# A minibinder for RNA polymerase subunit sigma-24

The target is RNA polymerase subunit sigma-24 from the Terrabacteria group, a bacterial sigma factor. The site considered here is almost entirely helical and mixes nonpolar and charged side chains.

Target sequence: MSLRPFEEIVTEYGPVVLRVCRAVVGPADAEDAWSETFLAAMKAYPRLPDDARVEAWLVTIAHRKAIDVARAGARRPIAVPEVPEPAASSGGSQQQPAPEWERDGELWDALKALPQRQRAAVAYHYLAGLPYKEIAAVTGGSTDAARRAAADGIKSLRRRLAHHTEERGEEP

Starting binder, 65 residues: LEEEYRRRLAAQAREFREVAELYYRAQEEGGELRERYNDDTVRAHLRRNARVPRDYEEDLARAAQ

Computed backbone of the complex, before any changes:
């Protein structure tokens, strides 16, 4: 019937879309991907059907924008994780998170090591909560391919994070 | 404090609402308004207001268990 004001869409879905963007393109490019996602969404929003799955729709746009940003960023060294945001942190004047933030760099290293299809499937399923059928529609594969990519991706993350966390003190 | 965070979010939403309404009107009317309120203007506003929640690492780590 009536569409919610678009600002409510940004407020409600902004955090999850940013998480997805960070997982797919990394911390350096995530804000660009996020901004492009919501700009494109705003342009299309007046024609969105009332019964649309808004989160899946946003992830579809985010996926497309993440590919565009990753392609543009291929000319930059991806091993420079802090230059765009928290550069000069030696002075302590910036808003650097506690030491636990160092794990964010390790998580992105593990995600970066995944093939793009696995990284996207993990992000869209575990961060955005999409069923595999919707992930398949977003990424252009089959439902079984999406399920396998997510399973393989999470398994690979599990191994990488377990090595960095510590010895085998805990079982899955 | 959490109340300050929510207040900032509400203020950001109000600012974006105004920009979005002017953008939609600019698309309809064109001319000078469209030159002032365009894709670049919206993009800049969105970029200034993006913030990274740091809790996604716990979600992925939990899923990886």
């Amino acid at each position: 019937m009536s569409l919610r004001p678009f600002e409510e869409i940004v407020t409600e879905y902004g955090p999850v879309v940013l998480r997805v963007c960070r997982a797919v393109v990394g911390p350096a490019d995530a804000e660009d991907a996020w901004s492009e996602t919501f700009l494109a969404a705003m342009k299309a929003y007046p024609r969105l059907p009332d019964d649309a799955r808004v989160e899946a729709w946003l992830v579809t746009i985010a996926h497309r924008k993440a590919i565009d940003v990753a392609r543009a960023g291929a000319r930059r060294p991806i091993a420079v994780p802090e230059v765009p945001e928290p550069a000069a942190s030696s002075g302590g004047s910036q808003q650097q998170p506690a030491p636990e933030w160092e794990r964010d760099g390790e998580l992105w290293d593990a995600l970066k090591a995944l093939p793009q299809r696995q990284r996207a499937a993990v992000a869209y399923h575990y961060l955005a909560g999409l069923p595999y059928k919707e992930i398949a529609a977003v990424t252009g594969g089959s439902t079984d391919a999406a399920r396998r990519a997510a399973a393989d991706g999470i398994k690979s993350l599990r191994r990488r994070l377990a090595h960095h966390t510590e010895e085998r003190g805990e079982e899955p | 404090l959490e109340e300050e965070y929510r207040r900032r979010l509400a203020a950001q939403a109000r600012e974006f609402r105004e920009v979005a309404e002017l953008y939609y009107r600019a698309q309809e009317e064109g001319g000078e308004l469209r030159e002032r309120y365009n894709d670049d203007t919206v993009r800049a506003h969105l970029r200034r207001n993006a913030r990274v929640p740091r809790d996604y690492e716990e979600d992925l780590a939990r899923a990886a268990q």

All structures and outcomes here are computational predictions, untested by experiment. Each candidate makes one substitution in the baseline, the best binder up to that point.

## 1. Tyr23→Asn

With Tyr23→Asn, the binder is predicted to hold the target less firmly. A small amide replaces an aromatic ring in helix 1, but neither design can be placed reliably on the target, so contacts cannot explain the drop. The starting design remains the baseline.

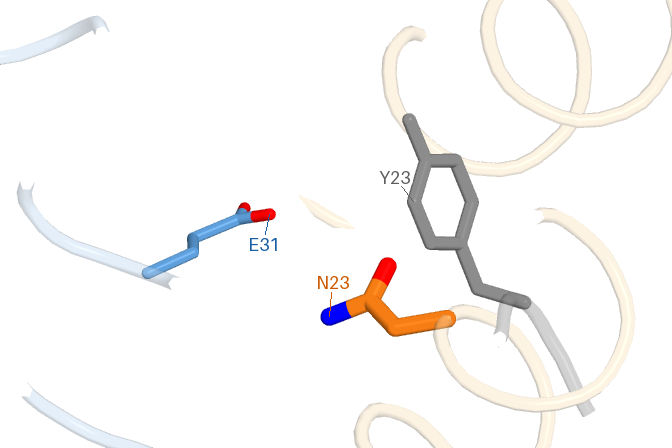
Tyr23→Asn near target Glu31, with the old binder laid onto the new pose (old side chain gray, new one orange, target residues blue). Only one of the repeated predictions is pictured each time, with dashes for its possible hydrogen bonds; the discussion ignores those that don't recur across predictions.

## 2. Pro53→Phe

When Pro53→Phe is modeled, the complex is greatly stabilized. The binder now adopts a defined pose, with Phe53 in helix 3 resting against target Gly14, Pro15 and Trp34. Glycine leaves room for a flat ring, and proline and tryptophan offer it nonpolar surfaces. Removing a proline may also steady the binder's helix. This candidate becomes the baseline.

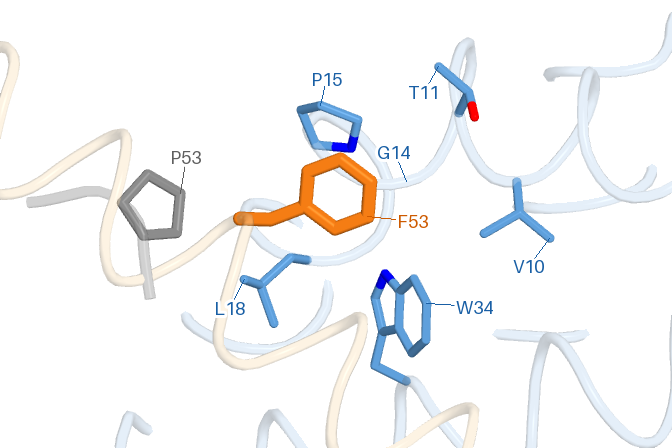
Pro53→Phe with target Val10, Gly14, Pro15 and Trp34, the old binder laid onto the new pose.

## 3. Arg47→Lys

Per the model, Arg47→Lys probably leaves recognition of the target intact. Either side chain reaches from helix 3 to form a salt bridge with target Asp32, suggesting that the positive charge matters more than the group carrying it. The baseline keeps Arg47.

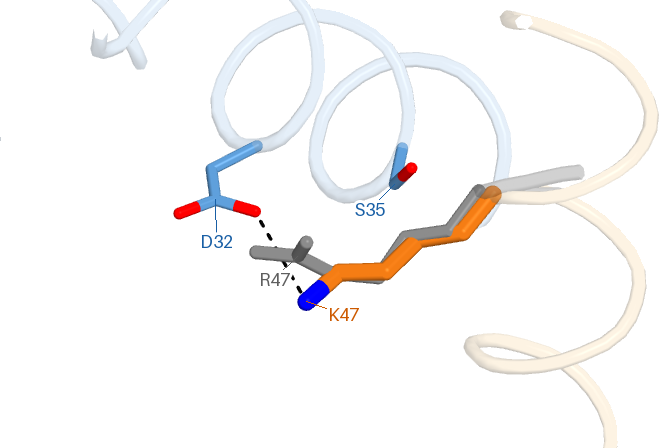
Arg47→Lys beside target Asp32 and Ser35.

## 4. His45→Asn

Predicted binding after His45→Asn is better than that of the baseline. Neither residue at this helix 3 position makes a lasting contact with the target, so the contacts leave the gain unexplained. Asn45 is carried forward alongside Phe53.

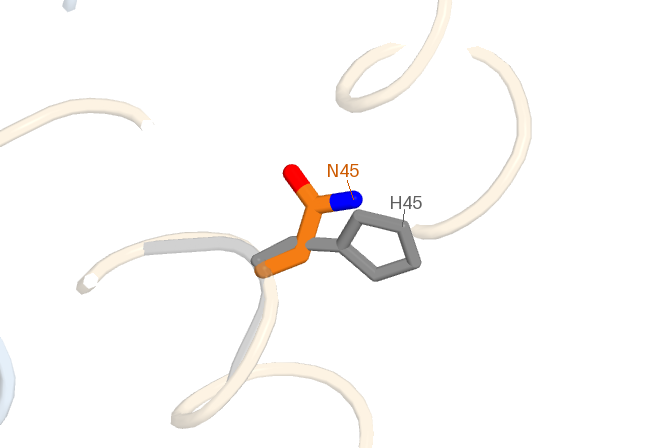
His45→Asn, with no target residue close enough to draw.

## 5. Glu57→Asp

Next to the baseline, the Glu57→Asp variant is expected to bind the target worse. The shorter acid in helix 3 retains the salt bridge to target Arg19 and also touches target Trp101. The contacts show no obvious loss, though aspartate's shorter reach or weaker helix preference could carry a cost in this design. Glu57 stays.

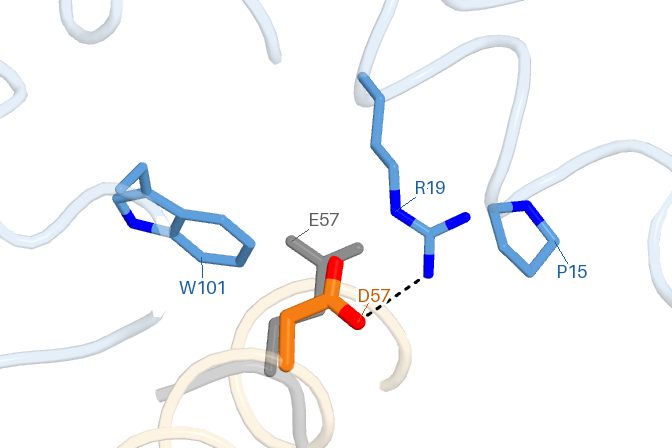
Glu57→Asp with target Pro15, Arg19 and Trp101.

## 6. Phe16→Tyr

With Phe16→Tyr, the modeled binder holds the target far less firmly. Phe16 in helix 1 nestles among target Phe6, Glu7, Val10 and Met42, whereas the variant has no dependable pose. Tyrosine adds only a hydroxyl, which probably lacks space or a hydrogen-bond partner in this largely nonpolar patch. The baseline keeps Phe16.

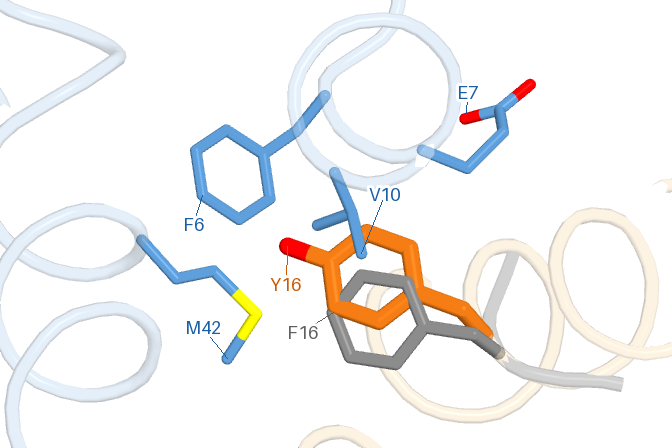
Phe16→Tyr with target Phe6, Glu7, Val10 and Met42, the variant laid onto the earlier pose.

## 7. Glu3→Ala

When Glu3→Ala is modeled, the complex is essentially unaffected. This position lies near the start of helix 1 and does not consistently engage the target with either residue, which likely explains why its charge is dispensable. The substitution is not adopted.

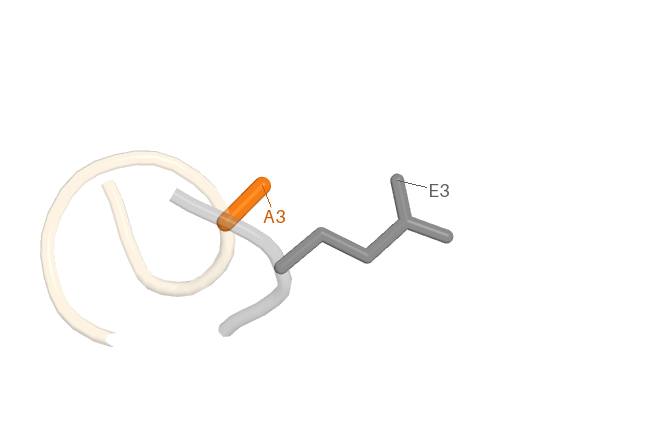
Glu3→Ala, with no target residue near enough to show.

## 8. Asp39→Tyr

Per the model, Asp39→Tyr probably impairs recognition of the target severely. Binder Asp39, in helix 3, lies against target Leu39 and forms a salt bridge with target Lys43. With tyrosine, the binder's placement becomes uncertain. Loss of the charge pair, crowding by the ring, or both may be responsible. Asp39 stays.

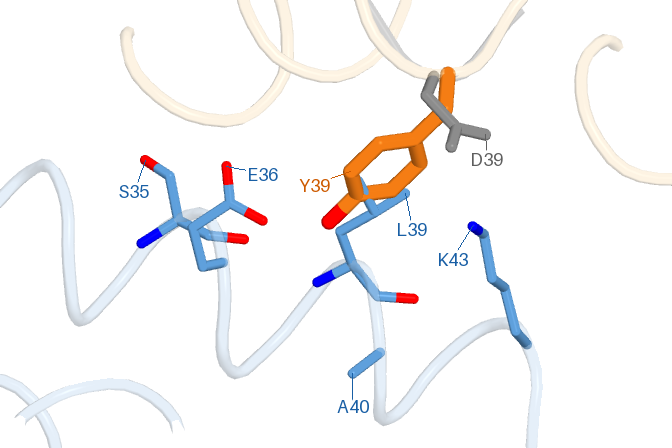
Asp39→Tyr with target Glu36, Leu39 and Lys43, the variant laid onto the earlier pose.

## 9. Phe53→His

Computed binding after Phe53→His is worse than that of the baseline. In the current baseline, Phe53 contacts target Val10 as well as Gly14, Pro15 and Trp34. Histidine loses Val10 while keeping the rest, and its smaller, more polar ring seems a poorer match for this nonpolar surface. Phe53 is retained.

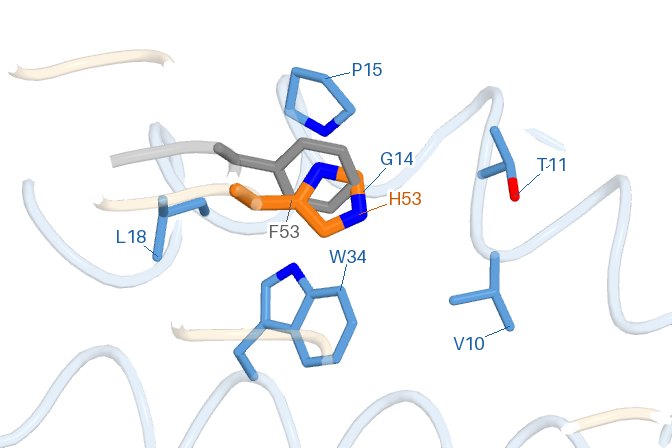
Phe53→His with target Val10, Gly14, Pro15 and Trp34.

## 10. Phe53→Pro

Next to the baseline, the Phe53→Pro variant is predicted to bind much worse. Restoring the starting residue leaves this position touching only target Pro15, without Val10, Gly14 or Trp34. Proline covers little surface and cannot donate a backbone hydrogen bond, so both packing and helix stability probably suffer. The baseline is unchanged.

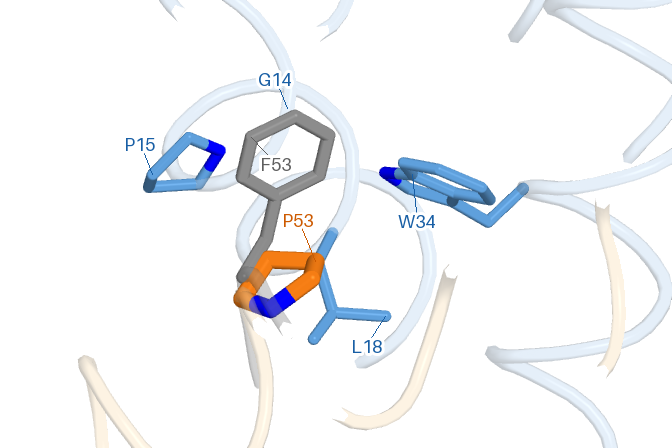
Phe53→Pro with target Gly14, Pro15, Leu18 and Trp34, the old binder laid onto the new pose.

## 11. Val42→Leu

With Val42→Leu, the binder is expected to hold the target far less firmly. Both residues at this helix 3 position meet target Leu39 and Met42, but binder Tyr24 loses its contact with target Pro46. The longer leucine may overfill a snug space and nudge helix 1 away, even though its chemistry suits the patch. Val42 stays.

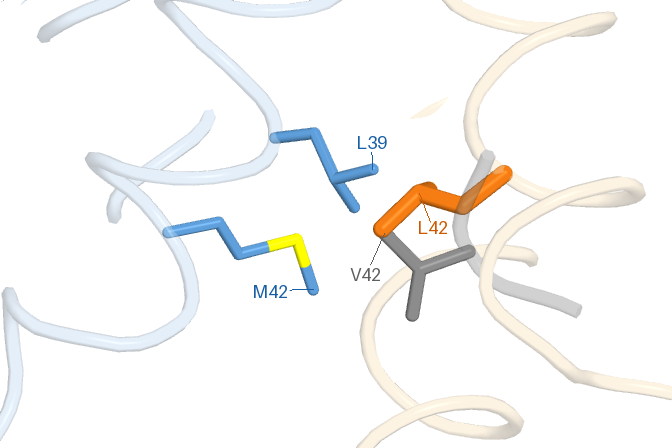
Val42→Leu against target Leu39 and Met42.

## 12. Phe53→Tyr

When Phe53→Tyr is modeled, the complex is destabilized. The ring still covers target Gly14, Pro15 and Trp34, but packing against target Val10 gives way to a hydrogen bond with its backbone. The backbone of binder Arg47 also gains a hydrogen bond to target Ser35. These bonds apparently fail to repay the cost of taking a hydroxyl out of water. The baseline keeps Phe53.

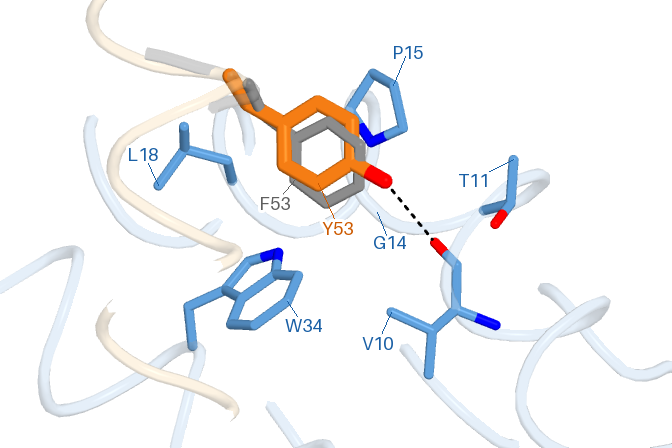
Phe53→Tyr with target Val10, Gly14, Pro15 and Trp34.

## 13. Arg17→Asn

Per the model, Arg17→Asn probably causes a large loss in recognition of the target. Arg17 in helix 1 lies along target Glu7 and forms a salt bridge with it. Asparagine stays in contact but offers only a neutral hydrogen bond, which points to the lost charge or reach as the cause. A new hydrogen bond from the backbone of binder Arg47 to target Ser35 does not compensate. Arg17 is retained.

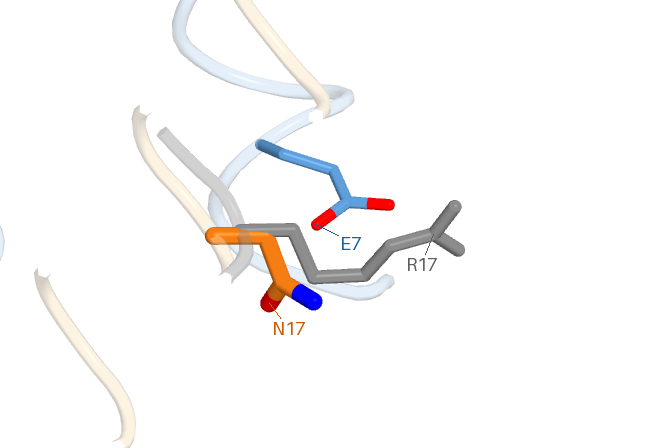
Arg17→Asn beside target Glu7.

## 14. Glu57→Gln

Predicted binding after Glu57→Gln is weaker than that of the baseline. The salt bridge with target Arg19 disappears, and glutamine hydrogen-bonds to the backbone of target Pro15 instead. Because glutamine is nearly the same size as glutamate, the missing negative charge is the likely cause. Glu57 stays.

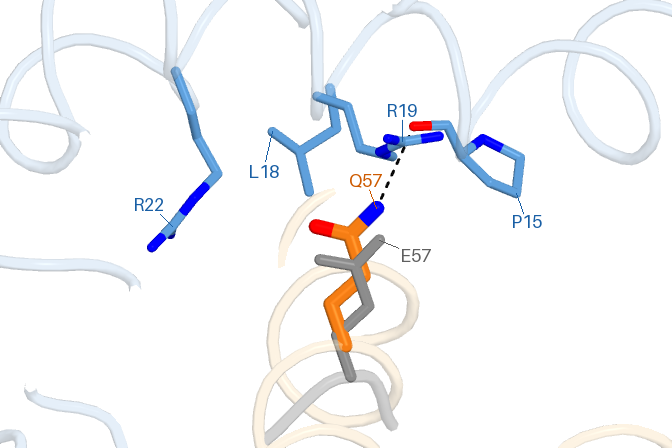
Glu57→Gln with target Pro15, Leu18, Arg19 and Arg22.

## 15. Asn49→Leu

Next to the baseline, the Asn49→Leu variant is predicted to bind the target far better. Asn49 in helix 3 sits against target Val10 and Trp34, while leucine only grazes them, and binder Tyr23 loses contact with target Lys43. The contacts therefore do not account for the gain. Leucine may help by favoring the helix and removing a polar amide from nonpolar surroundings. This candidate becomes the baseline.

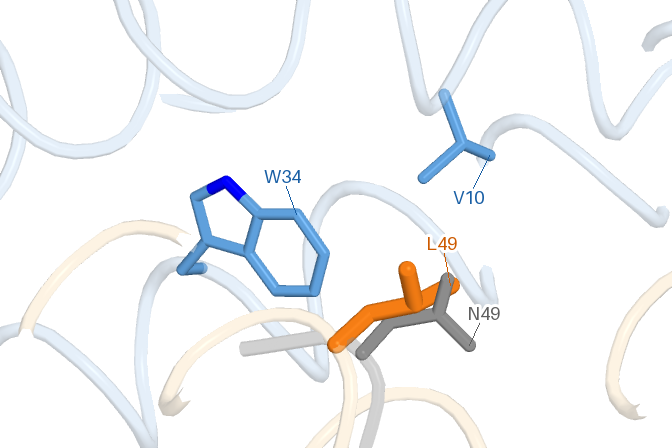
Asn49→Leu near target Val10 and Trp34.

## 16. Glu57→Asp

With Glu57→Asp, now in the design carrying Leu49, the modeled binder holds the target about as firmly. Glutamate lies against target Arg19 and pairs with its charge, while aspartate forms salt bridges to target Arg19 and Arg22. The added partner may offset the cost seen in candidate 5, a reminder that a substitution's effect can depend on its background. The baseline keeps Glu57.

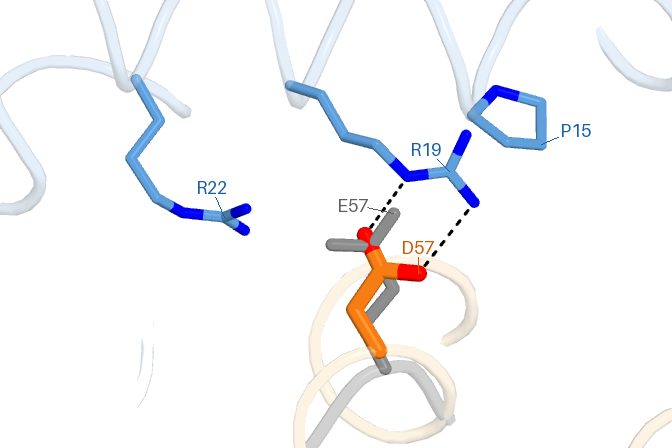
Glu57→Asp with target Pro15, Arg19 and Arg22.

## Final design

The best design is candidate 15, which combines His45→Asn, Asn49→Leu and Pro53→Phe. It has a confidently modeled interface and is predicted to bind far better than the starting design.

Final sequence: LEEEYRRRLAAQAREFREVAELYYRAQEEGGELRERYNDDTVRANLRRLARVFRDYEEDLARAAQ

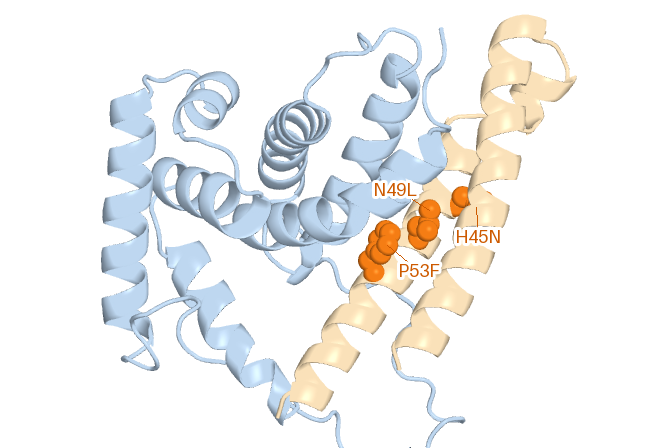
The final complex, with the target pale blue, the binder pale orange and side chains that differ from the start as orange spheres.

## What this target wants from a binder

The predictions favor a closely fitted nonpolar core presented by binder helices 1 and 3. Phenylalanine is preferred at binder position 16, against target Phe6 and Val10, and at position 53, over target Gly14, Pro15 and Trp34. A compact valine suits position 42, against target Leu39 and Met42. Binder Ala20, Tyr23 and Tyr24 also cover target Met42, and binder Leu46 and Ala50 meet target Trp34, though their contributions in this pose are untested. Leu49 and Asn45 are favored in the binder for reasons the contacts do not settle.

Around the core, the predictions favor complementary charges: binder Arg17 for target Glu7, Asp39 for target Lys43, an acid at position 57 for target Arg19, and arginine or lysine at position 47 for target Asp32. Binder Arg43 and Arg54 add salt bridges to target Glu36 and Glu31, respectively.

The predictions disfavor a hydroxyl on either binder phenylalanine, histidine or proline at position 53, extra bulk at position 42, and neutral replacements at positions 17, 39 and 57, even where a hydrogen bond takes the place of a salt bridge.